User: How can a small helical binder grip a site made mostly of loops, where prolines and other nonpolar side chains mix with acidic groups and exposed backbone? The target is a Rieske domain-containing protein from Betaproteobacteria.

Target sequence: MSDLPPPQHWFDVPGAPAPGTLLGLRDTLVDGAACMHTVQTFKLLLLRSGPEVKAYVNRCAHFGVPLAEKQQHLIYTPHTSVSCNVHYAQYRWSDGLCTSGDCEGESLLPIPLEVDAQGHIRIAQDAPTP

Starting minibinder, 75 residues: SLTTVRAVRRYIRDNFPRFWREVEQGLYPPFVPEDLDEFAQNLAWKLRKTPPAERRAKLERMARSFVAYIERLRQ

Model: It has to cover nonpolar surface while offering partners to any polar groups it takes out of water. All structures and outcomes here are computed predictions, not measurements. The starting sequence, our first working design, has no reliable placement on the target.

User: What does F66T do in the binder's fourth helix?

Model: Without a reliable placement, F66 has no contacts to describe. The design is a poorer predicted binder, so F66 stays. The threonine version is also unplaced, leaving no contacts to explain the decline.

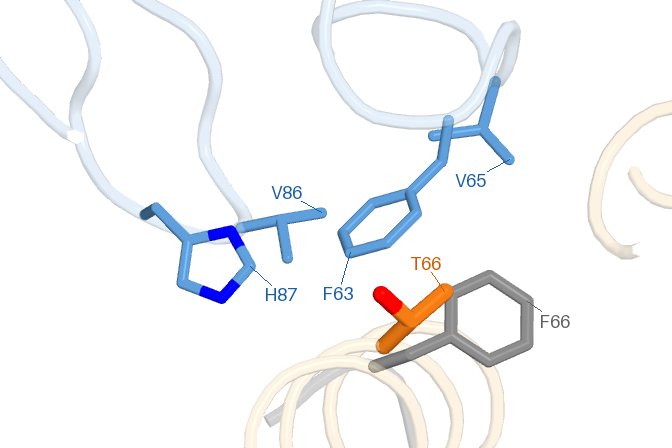
F66T, with the old side chain in gray, the new one in orange, and target F63, V65, V86 and H87 in blue. Throughout, dashed lines are the polar contacts of just the one model drawn; some don't hold up in repeat predictions, and the text doesn't count them.

User: And S65R, next door?

Model: S65 likewise has no assignable partner. Predicted binding is about the same, and serine is retained. The long, charged arginine leaves the binder's position just as uncertain.

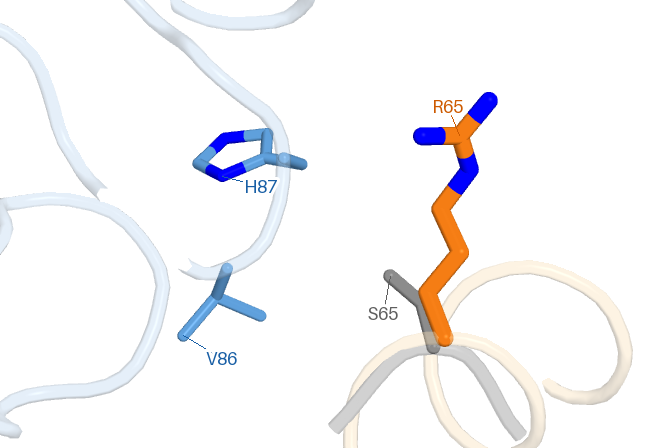
S65R with target V86 and H87.

User: What about N42F in the third helix?

Model: N42 has no defined contacts either. The modelled interface improves, and this becomes the working design. The binder now takes a definite position, with F42 against target P6, R59, A61, H62, F63 and G64. A broad nonpolar ring probably anchors it by covering loop surface that a small amide cannot.

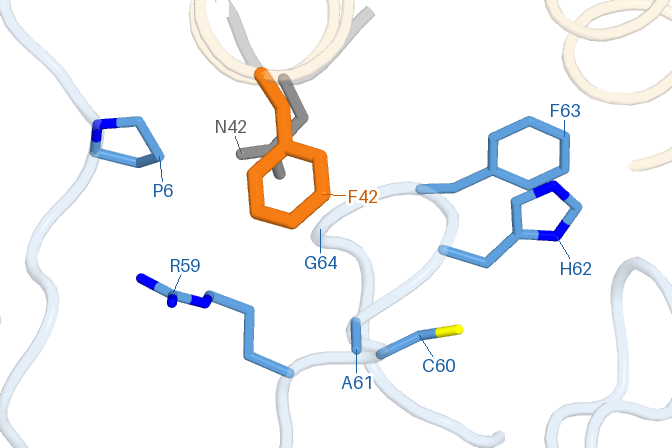
N42F with target P6 and the loop from R59 to G64.

User: Suppose D37E, F42Q and Y69R come together?

Model: D37 rests on target M1, F42 occupies the patch just described, and Y69, in the fourth helix, lies against target N85 and V86. This design is expected to be a much weaker binder and is dropped. It no longer settles reliably on the target. Losing the F42 ring is a plausible cause, since position 42 again carries an amide, but the three changes are not separated.

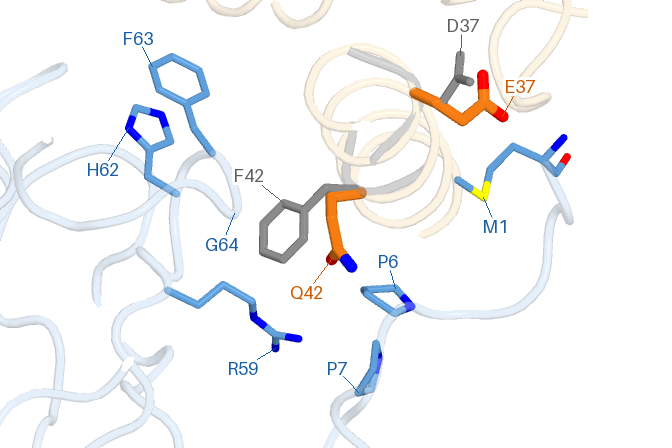
F42Q and D37E, laid onto the earlier design's pose, with target M1, P6, R59, H62 and F63.

User: How does D35Y fare?

Model: D35, in the third helix, has no consistent target partner. The modelled interface improves greatly, and the change is carried forward. Y35 lies against target V65, P66 and E69 and hydrogen-bonds to E69. Elsewhere, binder F31 now meets that glutamate, and binder R72 bonds to the backbone of target N85. Tyrosine seems to suit this mixed surface, offering a ring for the nonpolar part and a hydroxyl for the acid.

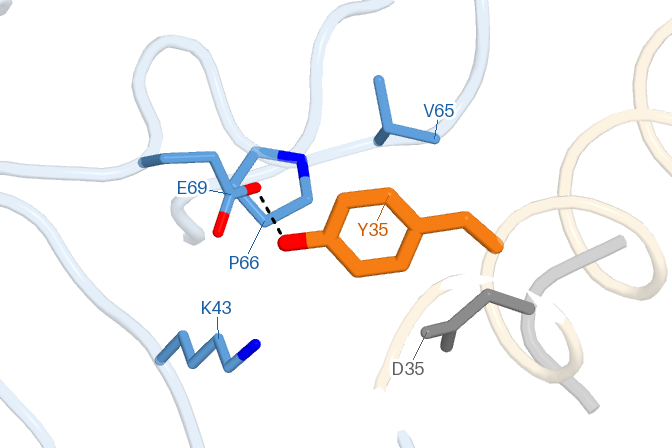
D35Y with target K43, V65, P66 and E69.

User: What happens with Q41R, further along that helix?

Model: Q41 hydrogen-bonds to the backbone of target L4 and touches target P6. The result is a poorer predicted binder, so the working design stands. R41 only grazes target S2, L4, P6 and P7. The likely cost is a backbone bond lost with nothing to replace it.

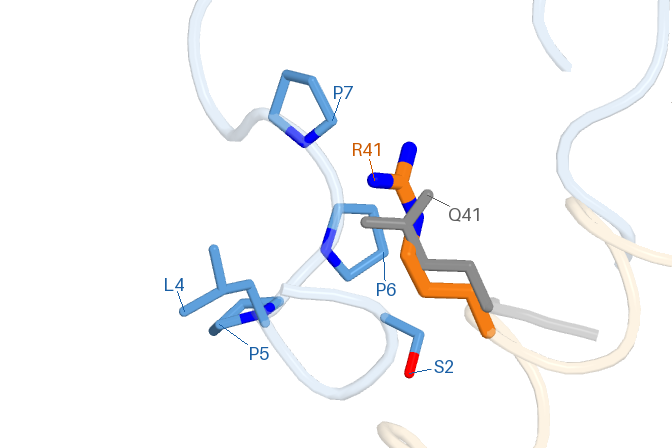
Q41R with target S2, L4, P5, P6 and P7.

User: And D37L, Q41N and Y69W together?

Model: D37 touches target M1, Q41 engages target L4 and P6, and Y69 covers target N85 and V86. The modelled interface deteriorates sharply, and none is kept. L37 has no lasting contact, N41 merely brushes target L4 to P6, and W69 lies on target F63, V65 and V86. Binder S65 gains a hydrogen bond to target H87, but binder V5, R72 and L73 lose contacts with target D3, N85 and E69, respectively. The bulkier ring may shift the fourth helix, though any of the changes could contribute.

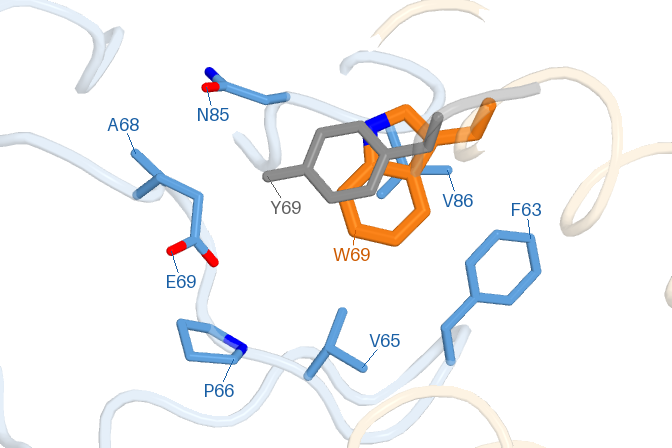
Y69W with target F63, V65, E69, N85 and V86.

User: What does D37E do alone?

Model: D37 sits against target M1. The modelled interface holds about level, and aspartate stays. E37 touches the same methionine, suggesting that either acid fits. That makes it a less likely cause of the earlier decline alongside F42Q and Y69R.

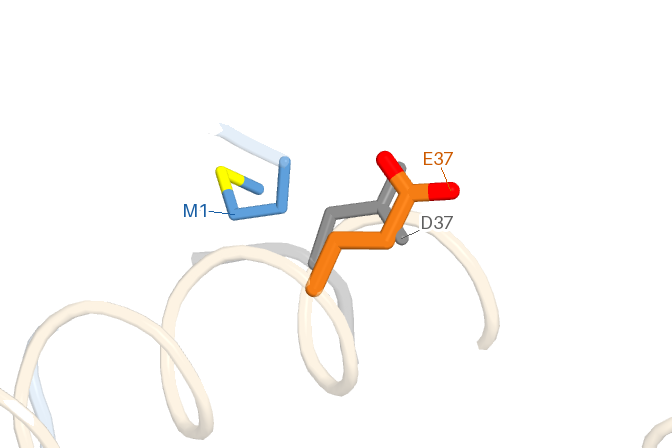
D37E with target M1.

User: How about F31K?

Model: F31, early in the third helix, leans on target E69. The design is expected to be a weaker binder and is set aside. Lysine might seem a natural partner for that glutamate, but K31 ends up near target K43, another positive charge. Repulsion and the loss of the ring's contact probably both matter.

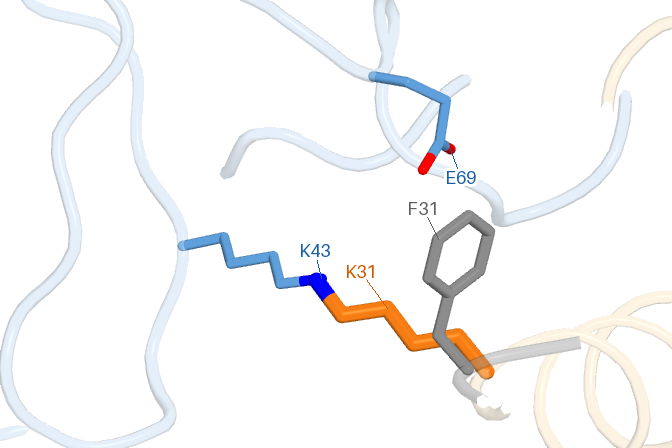
F31K with target K43 and E69.

User: What follows from Y35L, K46H and M62L?

Model: Y35 engages target V65, P66 and E69. K46, in the third helix, bonds to the backbone of target A61, touches target H62 and forms a salt bridge with target E106. M62, in the fourth, rests on target H62 and F63. This is a far poorer predicted binder, and it is discarded.

L35 keeps only target V65. H46 retains its neighbours without the salt bridge, while L62 adds contact with target D102. Binder F31 loses target E69, and binder Y69 and R72 lose target N85. Giving up polar links to two target acids may explain much of this, but no change is isolated.

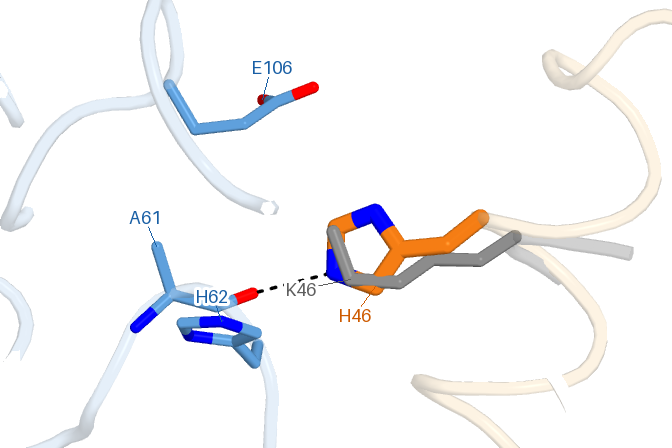
K46H with target A61, H62 and E106.

User: And R48Y, late in the third helix?

Model: R48 holds target D3 through a salt bridge and a backbone hydrogen bond. The modelled interface deteriorates markedly, so arginine remains. Y48 finds no stable partner. Binder V5, Y35 and W45 also lose packing against target D3, E69 and Q8, respectively, although binder S65 gains a bond to target H87. Arginine's charge and reach appear to secure the target's N-terminal segment in a way a neutral ring cannot.

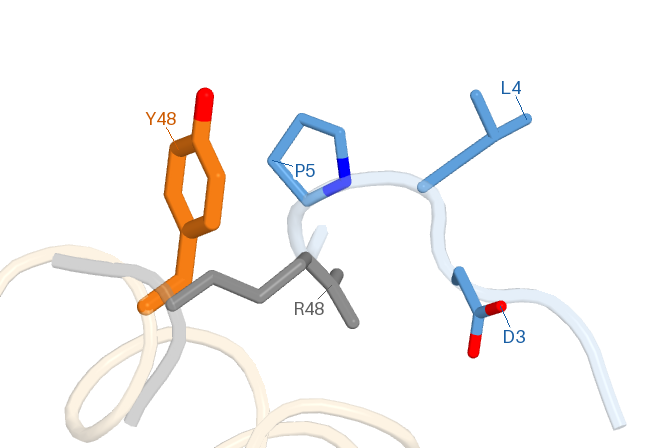
R48Y with target D3, L4 and P5.

User: What about Q41R with M62Y and A68R?

Model: Q41 contacts target L4 and P6, M62 contacts target H62 and F63, and A68, in the fourth helix, has no regular partner. The combination is a better predicted binder, and all three changes enter the working design.

R41 touches target P6, while R68 stays unengaged. Y62 keeps methionine's neighbours and adds packing and a hydrogen bond with target D102. Binder K46 and K58 gain salt bridges to target E104, as K46 leaves target A61 and H62. Because Q41R alone is unfavorable, its companions probably compensate. Y62 offers the most visible explanation, but its contribution is not separated from that of R68.

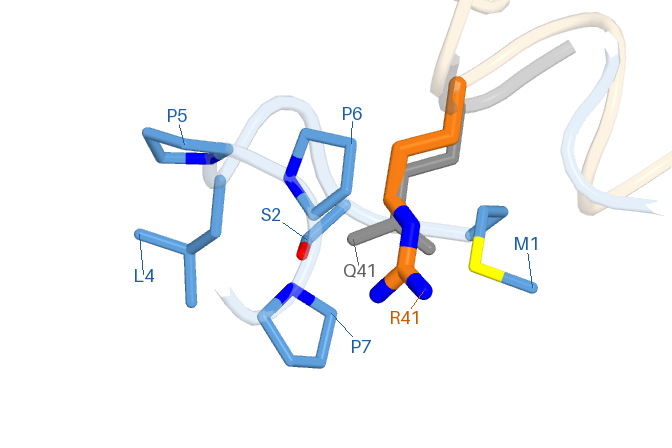
Q41R with target M1, S2 and L4 to P7.

User: How does W45H fare?

Model: W45, in the third helix, spans target P5, P6 and Q8. Expected binding is essentially unchanged, and the working design keeps tryptophan. H45 loses the glutamine but still covers both prolines, so a smaller ring may be enough.

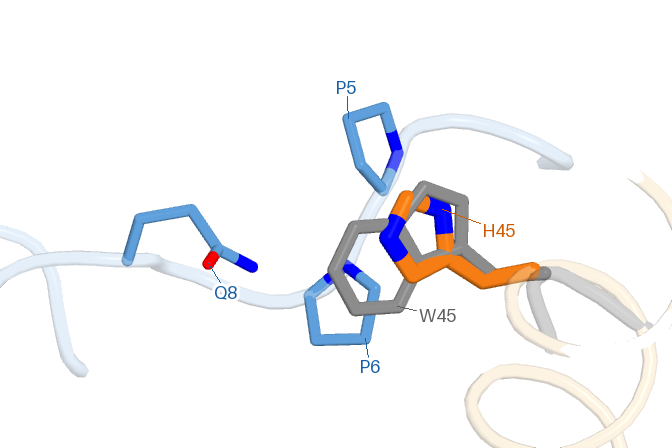
W45H with target P5, P6 and Q8.

User: Suppose the changes are F42M, A44M and Y69N?

Model: F42 covers target P6 and much of the R59 to G64 loop, A44 skims target D3, and Y69 meets target N85 and V86. A much weaker binder is expected, and the design is not kept.

M42 reaches only target P6, F63 and G64, M44 presses on target D3, and N69 touches target V86 and H87. Binder Y35 gains target V86, and binder E38 gains target G64 and a salt bridge to target R59. However, binder V5 loses target D3, and binder R41 loses target P6. The new contacts apparently cannot make up for two lost rings, though crowding by M44 could also contribute.

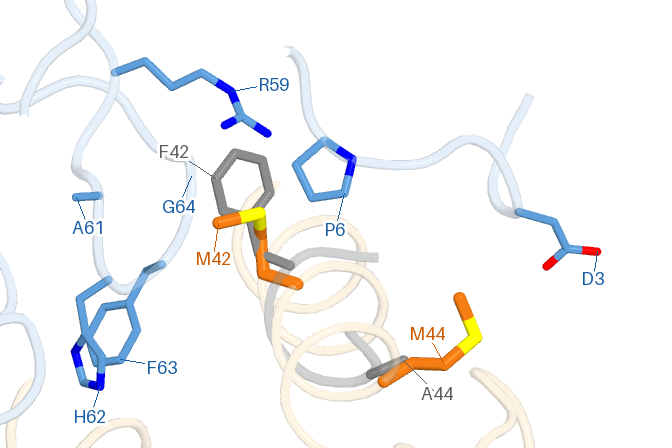
F42M and A44M with target D3, P6, R59 and A61 to G64.

User: What do V5I, E38R and R41N do?

Model: V5, in the first helix, touches target M1 and D3 and bonds to D3 through its own backbone. E38, in the third, lightly brushes target F63 and G64, and R41 rests on target P6. The design is a comparable predicted binder and is not adopted.

I5 keeps only target M1, while R38 and N41 bond to the target backbone at G64 and L4, respectively. Binder W45 trades target Q8 for D3 and L4, and binder R48 loses its bond to the backbone of target D3. The gains and losses may simply cancel.

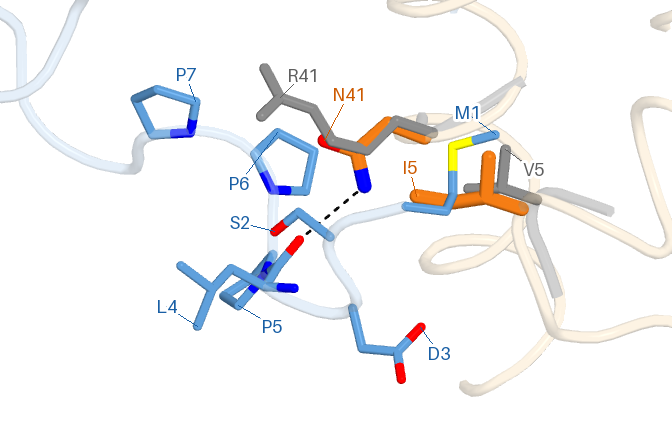
R41N and V5I with target M1 to P7.

User: And T4Q, F39V and W45I?

Model: T4, in a binder loop, grazes target D3. F39, in the third helix, meets target F63, and W45 covers target P5, P6 and Q8. The modelled interface deteriorates substantially, leaving the working design as it is.

Q4 has no persistent contact, V39 still meets target F63, and I45 retains only target P6. Binder K46 gains target H62 and a backbone bond at D102, and binder Y62 gains target H87. But binder V5 lets go of target D3, and binder R48 loses its backbone bond there. Since histidine is tolerated at 45, losing a flat ring may matter, as may placing two beta-branched residues in a helix. Neither effect is isolated.

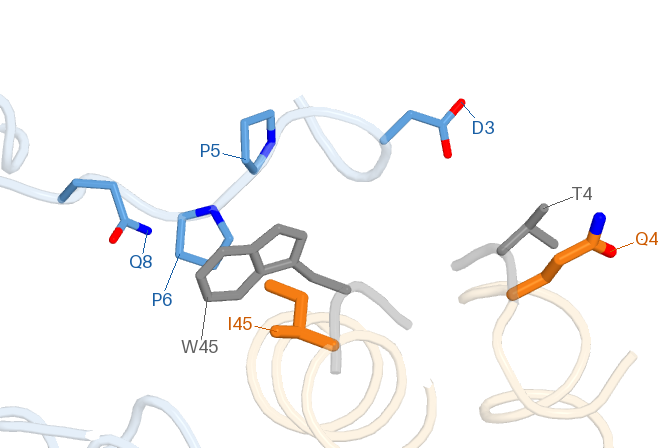
W45I and T4Q with target D3, P5, P6 and Q8.

User: Which design is best overall?

Model: The one carrying D35Y, Q41R, N42F, M62Y and A68R. It is a far better predicted binder than the start, with a confidently modelled interface.

Its sequence: SLTTVRAVRRYIRDNFPRFWREVEQGLYPPFVPEYLDEFARFLAWKLRKTPPAERRAKLERYARSFVRYIERLRQ

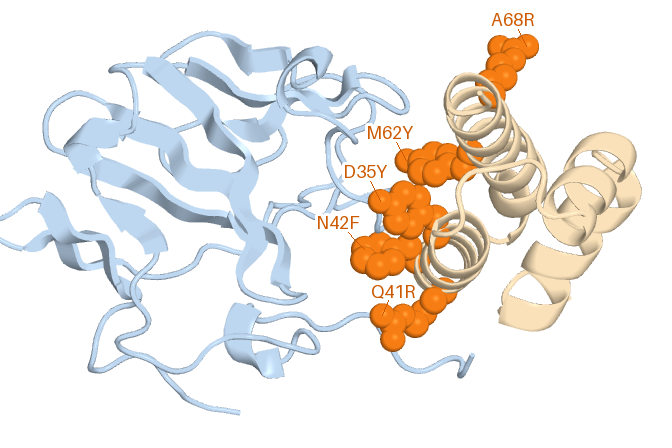
The whole final complex, with the target pale blue, the binder pale orange and side chains that differ from the start as orange spheres.

User: So what does this target want from a binder?

Model: The predictions favor aromatic side chains on the third and fourth helices, flanked by positive charges facing target acids. The clearest evidence supports phenylalanine at 42 against the target's R59 to G64 loop, tyrosine at 35 for target V65, P66 and E69, and arginine at 48 for target D3. Single changes also favor keeping binder F31 and F66, while position 45 accepts tryptophan or histidine over the target's prolines. Less directly, combined changes support tyrosines at 62 and 69, and lysines at 46 and 58 facing the target's acidic E104 and E106 region.

The predictions disfavor lysine at 31 beside target K43, threonine at 66, tyrosine at 48, and Q41R on its own. Designs that swap the rings at 35, 42 or 45 for nonaromatic side chains also fare badly in the models, though always alongside other changes.